Biochemist: How does a nanobody grip a mostly helical surface where small alanines and aromatic rings lie among serines, glutamines and charged groups? It has to cover the nonpolar parts without stranding polar groups away from water.

The target is the bacterial ribonuclease VapC: MNVVDTSGWLAYFAGEPNAKHFAPALQTPQELVVPTVTLYEVFKVVLRESSESAALQAVAAMQKGTVVDLSPKLALAASKLSLQHALPMADAIILATAQAFEATLWTQDAHFKGLDGVKYVVKK

The starting nanobody is: QVQLQESGGGLVQAGGSLRLSCAASGSSLSDHWMGWYRQAPGKQRELLASIASIDLTFYADSVKDRFTISRDNAKNTVYLQINSLKPEDTAVYYCNSVLFLPGGGSLDYWGQGTQVTVSS

Co-folded model of the target and the binder:
Amino acid sequence: MNVVDTSGWLAYFAGEPNAKHFAPALQTPQELVVPTVTLYEVFKVVLRESSESAALQAVAAMQKGTVVDLSPKLALAASKLSLQHALPMADAIILATAQAFEATLWTQDAHFKGLDGVKYVVKK
Amino acid sequence: QVQLQESGGGLVQAGGSLRLSCAASGSSLSDHWMGWYRQAPGKQRELLASIASIDLTFYADSVKDRFTISRDNAKNTVYLQINSLKPEDTAVYYCNSVLFLPGGGSLDYWGQGTQVTVSS
């Protein structure tokens, strides 16, 4: 099982240097878990930087994976991770979701560097 | 500089089918994310179907199982097969192309649209 955070999705869409790192997880949608907060973040960034049509197409592609909403259980787990690792709220929700599914979290966001279950690459 | 031209619209009786085409000139669509939208009078434009550069497809619930998007990169053309048409499908249908850019932003292109009219 795999989770890709917002940074990884954006790198993939734009064909950035690290896109090859994220591509295997994103091209295996039957093993892909997508936290709803990642949909929110991708849509917001693409809507701000590009257009509504681009943002709609991006989130449509993301929905090929299994979308997971923020449950009460996940929210409490995310709160603990946020305090433990000094993570922003969205990052903590993404990490909590990955842990609940025993998924690998793929990212180029330095907030996740060094955390268990995370495959971090430096943004090139 | 991509120019998109839709074709294949027209008048059709309910229950009928049409195949819409979106031909591109200027540049290859192979890295572009393609979408079909429609807009009925007095309504907002809605996304019906999309196909990513990696050929992943999406369909709106309102057209799921009736519409099919496909791509032919050799012809630089995207298609929308629209089946089991209803009077509610009457609208102008638009093709859209998005090329995401490294570092953020995109290049967005729209066709002029093709009219689909479904009579009862």

Structural biologist: The structures and binding effects are all computed, not measured, and may be mistaken. Numbering is sequential along each chain, with no antibody scheme. Initially, binder W33 and F100 meet target F13, while binder N96, S106 and D108 supply hydrogen bonds. Each variant is built on, and compared with, the best design so far, the incumbent.

Biochemist: What does N96R/G105F do in CDR3?

Structural biologist: Predicted binding is much weaker. Binder N96 originally hydrogen-bonds to target Q57, and G105 grazes target E49 and S50. Both substitutions add bulk, so crowding is plausible, but the variant has no reliable pose and neither can be singled out.

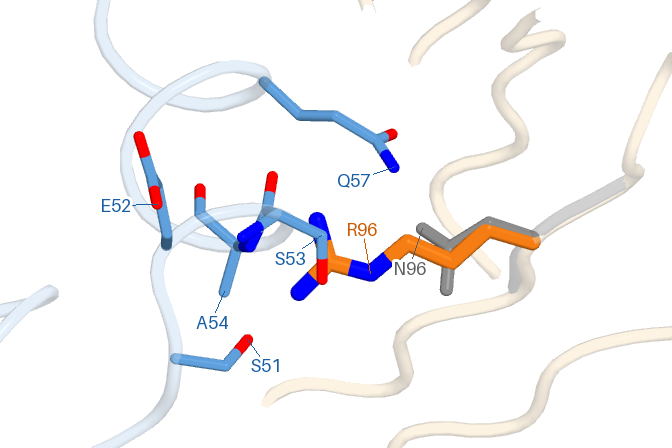
N96R overlaid on the earlier pose near target S53 and Q57, with the old side chain gray, the new one orange and target residues blue. Dashes in these pictures mark polar contacts in a single prediction; the discussion ignores those that don't recur across predictions.

Biochemist: And G35R/P102R?

Structural biologist: It comes out far behind in the prediction. Beforehand, binder G35 in CDR1 only brushes target Q57, as P102 in CDR3 does target A14 and E16. Arginine might not fit, or losing proline might loosen the loop; no trustworthy pose settles it.

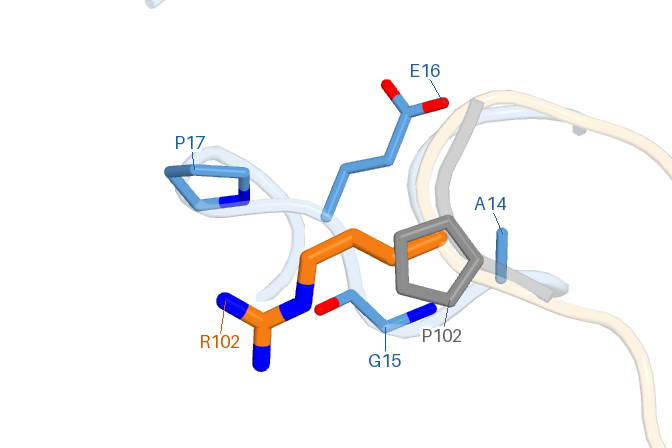
P102R overlaid on the earlier pose near target A14 and E16.

Biochemist: What about W33T/F100I?

Structural biologist: Predicted binding is reduced. Two binder rings leave target F13: W33, which also meets target A61, and F100, which also meets target A54. The new placement is uncertain, but smaller side chains presumably cover this nonpolar patch less well.

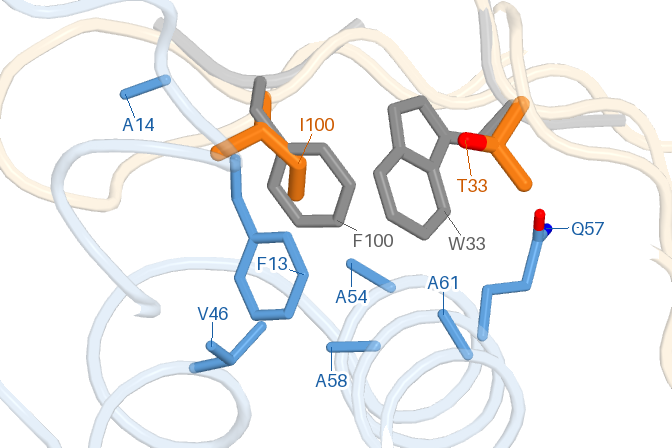
W33T/F100I overlaid on the earlier pose near target F13, A54 and A61.

Biochemist: How does D108S fare?

Structural biologist: It is predicted to be deleterious. The binder's aspartate, in CDR3, hydrogen-bonds to target S51 and S53. A carboxylate can accept bonds from both, whereas serine may be too short to bridge them, though its contacts remain unresolved.

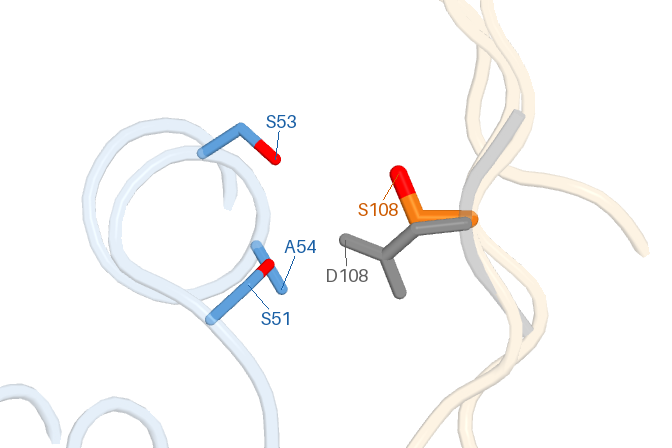
D108S beside target S51, S53 and A54.

Biochemist: And two tyrosines, S106Y/D108Y?

Structural biologist: The pair is predicted to destabilize the complex. Binder S106 bonds to target S50 through backbone and side chain, next to D108's bonds with target S51 and S53. Large rings may disrupt that compact polar network, but there is no dependable pose to confirm it.

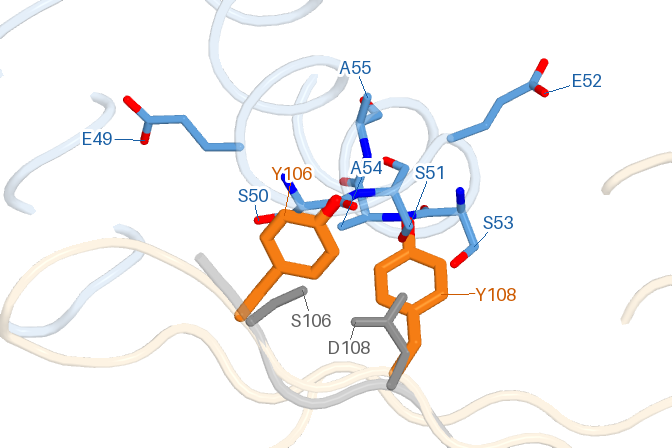
S106Y/D108Y overlaid on the earlier pose near target S50, S51 and S53.

Biochemist: What happens with F58W/N96G?

Structural biologist: Predicted binding is weaker. Binder F58 in CDR2 rests on target A60, where tryptophan would need more room, and glycine removes the amide that bonds to target Q57. Either could matter, and the variant cannot be placed with confidence.

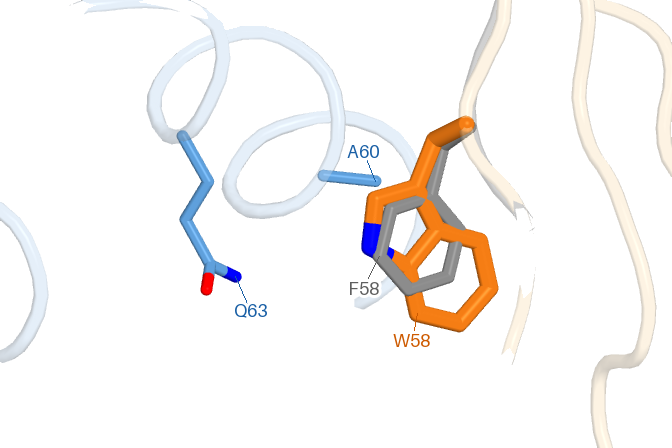
F58W overlaid on the earlier pose near target A60 and Q63.

Biochemist: And L101I/D108R?

Structural biologist: It falls behind in the prediction, with no settled pose. Binder L101 has only marginal contact with target A14, while arginine replaces the acceptor facing target S51 and S53 with a long, positive donor. Given D108S, losing the carboxylate is the likelier cause.

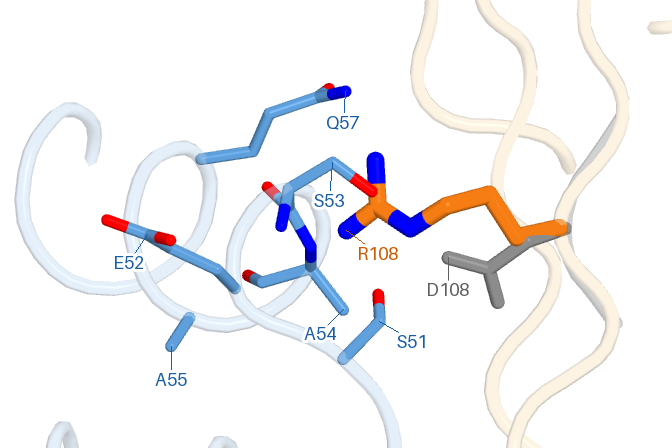
D108R overlaid on the earlier pose near target S51, E52 and S53.

Biochemist: What does W33F do?

Structural biologist: Predicted binding is much stronger, and this becomes the incumbent. The smaller CDR1 ring stays against target F13 but gives up target A61. That hardly explains the gain; perhaps phenylalanine preserves aromatic packing while letting the surfaces settle together more easily.

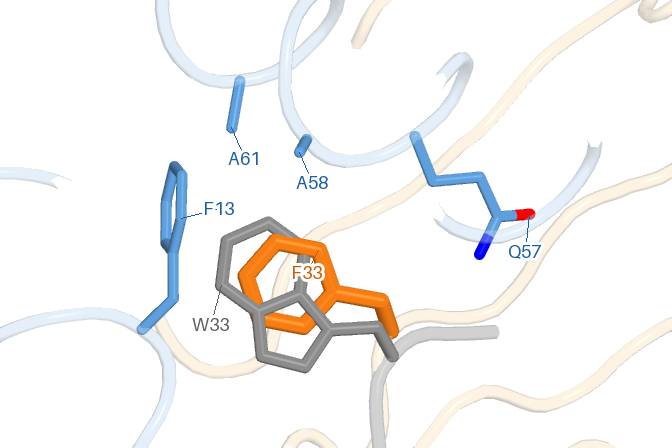
W33F beside target F13, Q57 and A61.

Biochemist: With F33 in place, what about L56Y?

Structural biologist: It is predicted to stabilize the complex greatly, and is carried forward. The binder's CDR2 leucine lies against target K64. Tyrosine keeps that contact, reaches target W9, P29 and A61, and hydrogen-bonds to the backbone of target L26. A broad ring with a polar tip seems to suit this spot. Elsewhere, binder framework residues Y37 and L47 gain contact with target Q57, including a hydrogen bond from Y37.

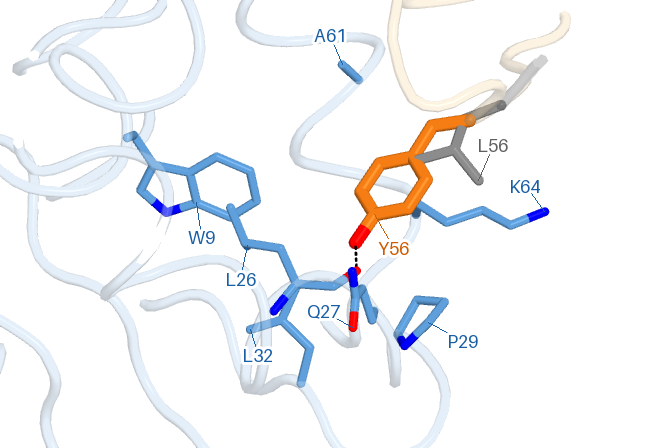
L56Y among target W9, L26, P29, A61 and K64.

Biochemist: And I54D/G105R?

Structural biologist: Predicted binding is improved, so both join the incumbent. Where binder I54 simply leans on target Y12, aspartate hydrogen-bonds to it and forms a salt bridge with target K64. Binder R105, like the glycine, only skims target E49 and S50. Target Q57 trades its bonds to binder Y37 and the F33 backbone for one to N96 and packing with binder S50, while binder P102 settles against target E16. The aspartate looks the likelier contributor, but no variant isolates it.

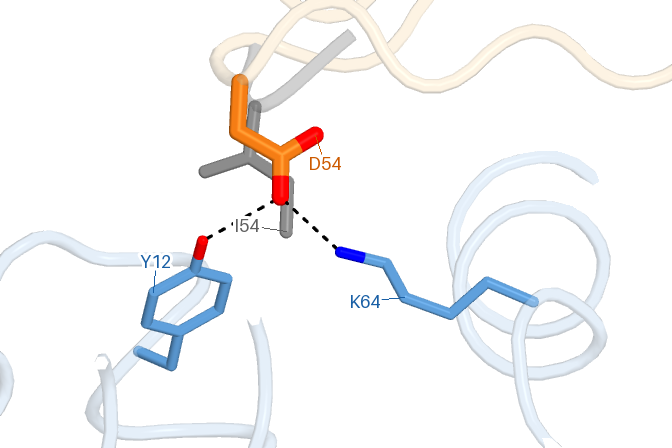
I54D beside target Y12 and K64.

Biochemist: How about F100L?

Structural biologist: The substitution is predicted to be deleterious. In the incumbent, binder F100 spans target F13, V46, A54 and A58; leucine retains only F13. Binder P102 picks up target A14, apparently too little to compensate. Hydrophobicity alone seems insufficient without the ring's reach.

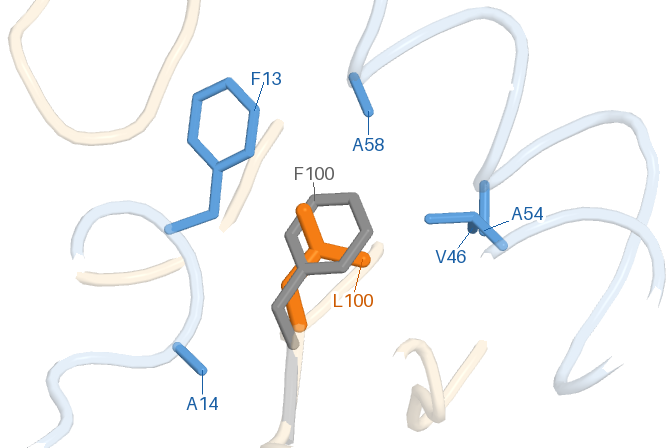
F100L among target F13, V46, A54 and A58.

Biochemist: And F33Y/F100I?

Structural biologist: Predicted binding is reduced. Binder Y33 keeps target F13, adds A61, and exchanges packing on target Q57 for a backbone hydrogen bond. Binder I100 loses target V46, A54 and A58, just as leucine does. That could account for the outcome, leaving tyrosine's own effect unknown.

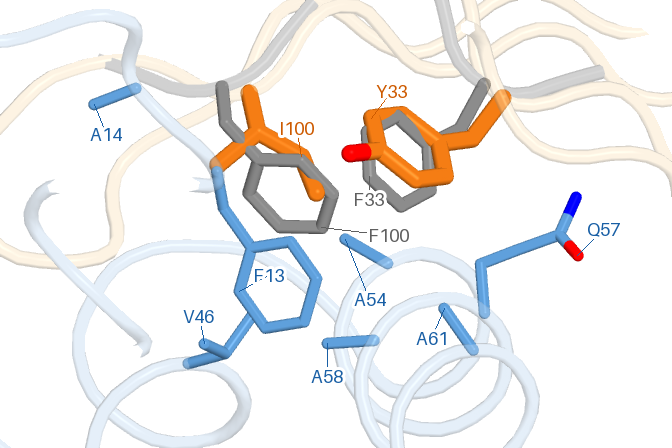
F33Y/F100I near target F13, V46, Q57 and A61.

Biochemist: What about F100I/G103R?

Structural biologist: This variant comes out behind in the prediction. Binder I100 touches target F13 and A14 but again misses V46, A54 and A58. Binder R103 stays as peripheral to target E16, V45 and E49 as glycine, forming no salt bridge. Lost ring packing is the probable cost.

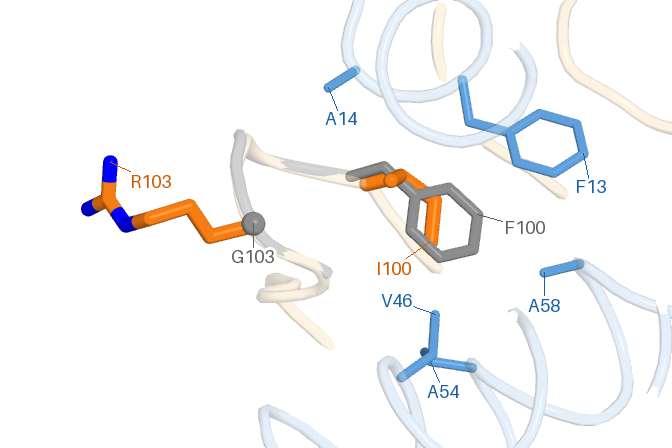
F100I/G103R with target F13, A14, V46, A54 and A58.

Biochemist: What does N96K do?

Structural biologist: Predicted binding is essentially unchanged, and the incumbent stays. Lysine abandons asparagine's bond to target Q57 and bonds to target S51 and S53 instead. Binder Y37 and the F33 backbone take over at Q57, while binder D108 loses its bond to S53. The exchanges appear to cancel.

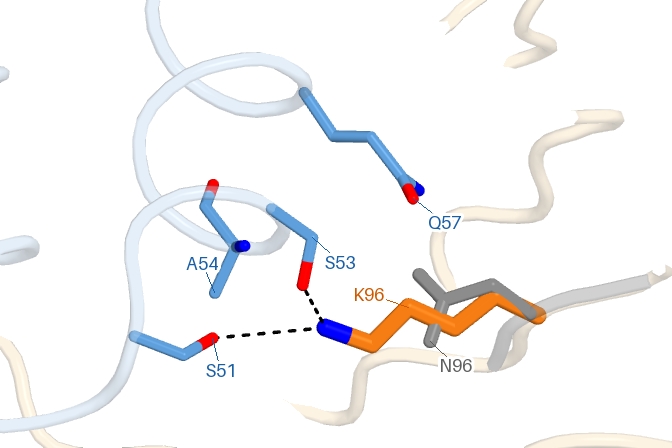
N96K beside target S51, S53 and Q57.

Biochemist: And F33M/G104I?

Structural biologist: Predicted binding is weaker. Binder M33 keeps target F13 and Q57. Unlike the lightly touching glycine, binder I104 presses against target L10, F13, A14, V46 and E49, with a backbone hydrogen bond to target S50. Other bonds appear too, but binder D54 loses its bond to target Y12, and binder Y37 its bond to the target S53 backbone. The contacts give no clear explanation; added bulk may shift the binder.

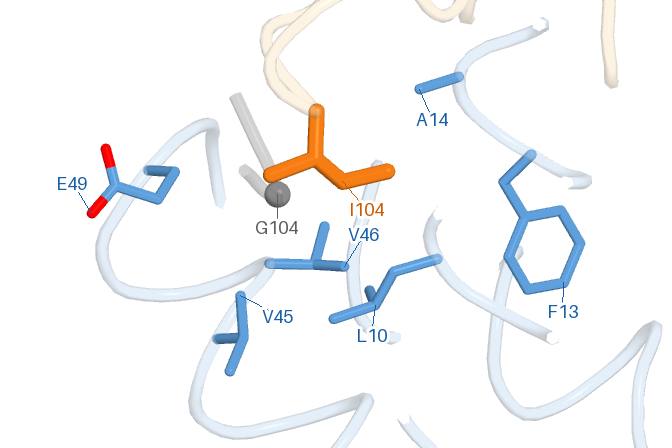
G104I among target L10, F13, A14, V46 and E49.

Biochemist: Which design is best overall?

Structural biologist: The one carrying W33F/I54D/L56Y/G105R, with a confidently modelled interface and much stronger predicted binding than the start.

Its sequence is: QVQLQESGGGLVQAGGSLRLSCAASGSSLSDHFMGWYRQAPGKQRELLASIASDDYTFYADSVKDRFTISRDNAKNTVYLQINSLKPEDTAVYYCNSVLFLPGGRSLDYWGQGTQVTVSS

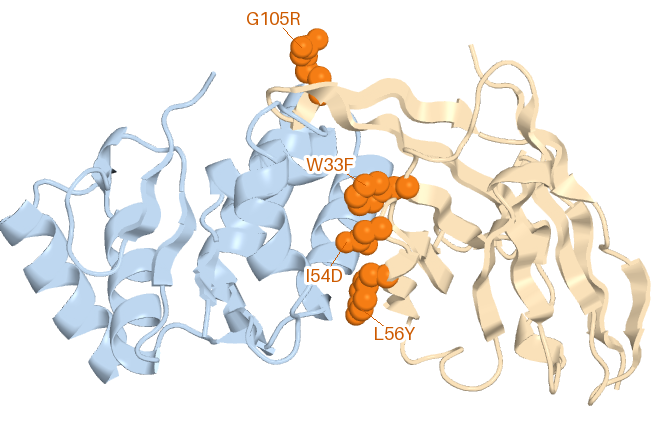
The whole final complex, target pale blue and binder pale orange, with the W33F/I54D/L56Y/G105R side chains as orange spheres.

Biochemist: So what does this target want from a binder?

Structural biologist: The predictions favor phenylalanines at binder positions 33 and 100 around target F13, and tyrosine at 56 against target A61 and K64. Aspartate at 54 complements target Y12 and K64, though its predicted benefit is seen only together with R105. Binder S106 and D108 offer compact hydrogen-bonding groups to the target's serines, and position 96 accommodates asparagine or lysine. Binder Y37, L47, F58, V98 and W110 provide the surrounding packing.

The predictions argue against aliphatic replacements for F100 and against giving up the D108 carboxylate. Bulky residues at binder glycines 35 and 104 also deserve caution, although that evidence comes from paired substitutions. Added contact is favored only when the rest of the interface can accommodate it.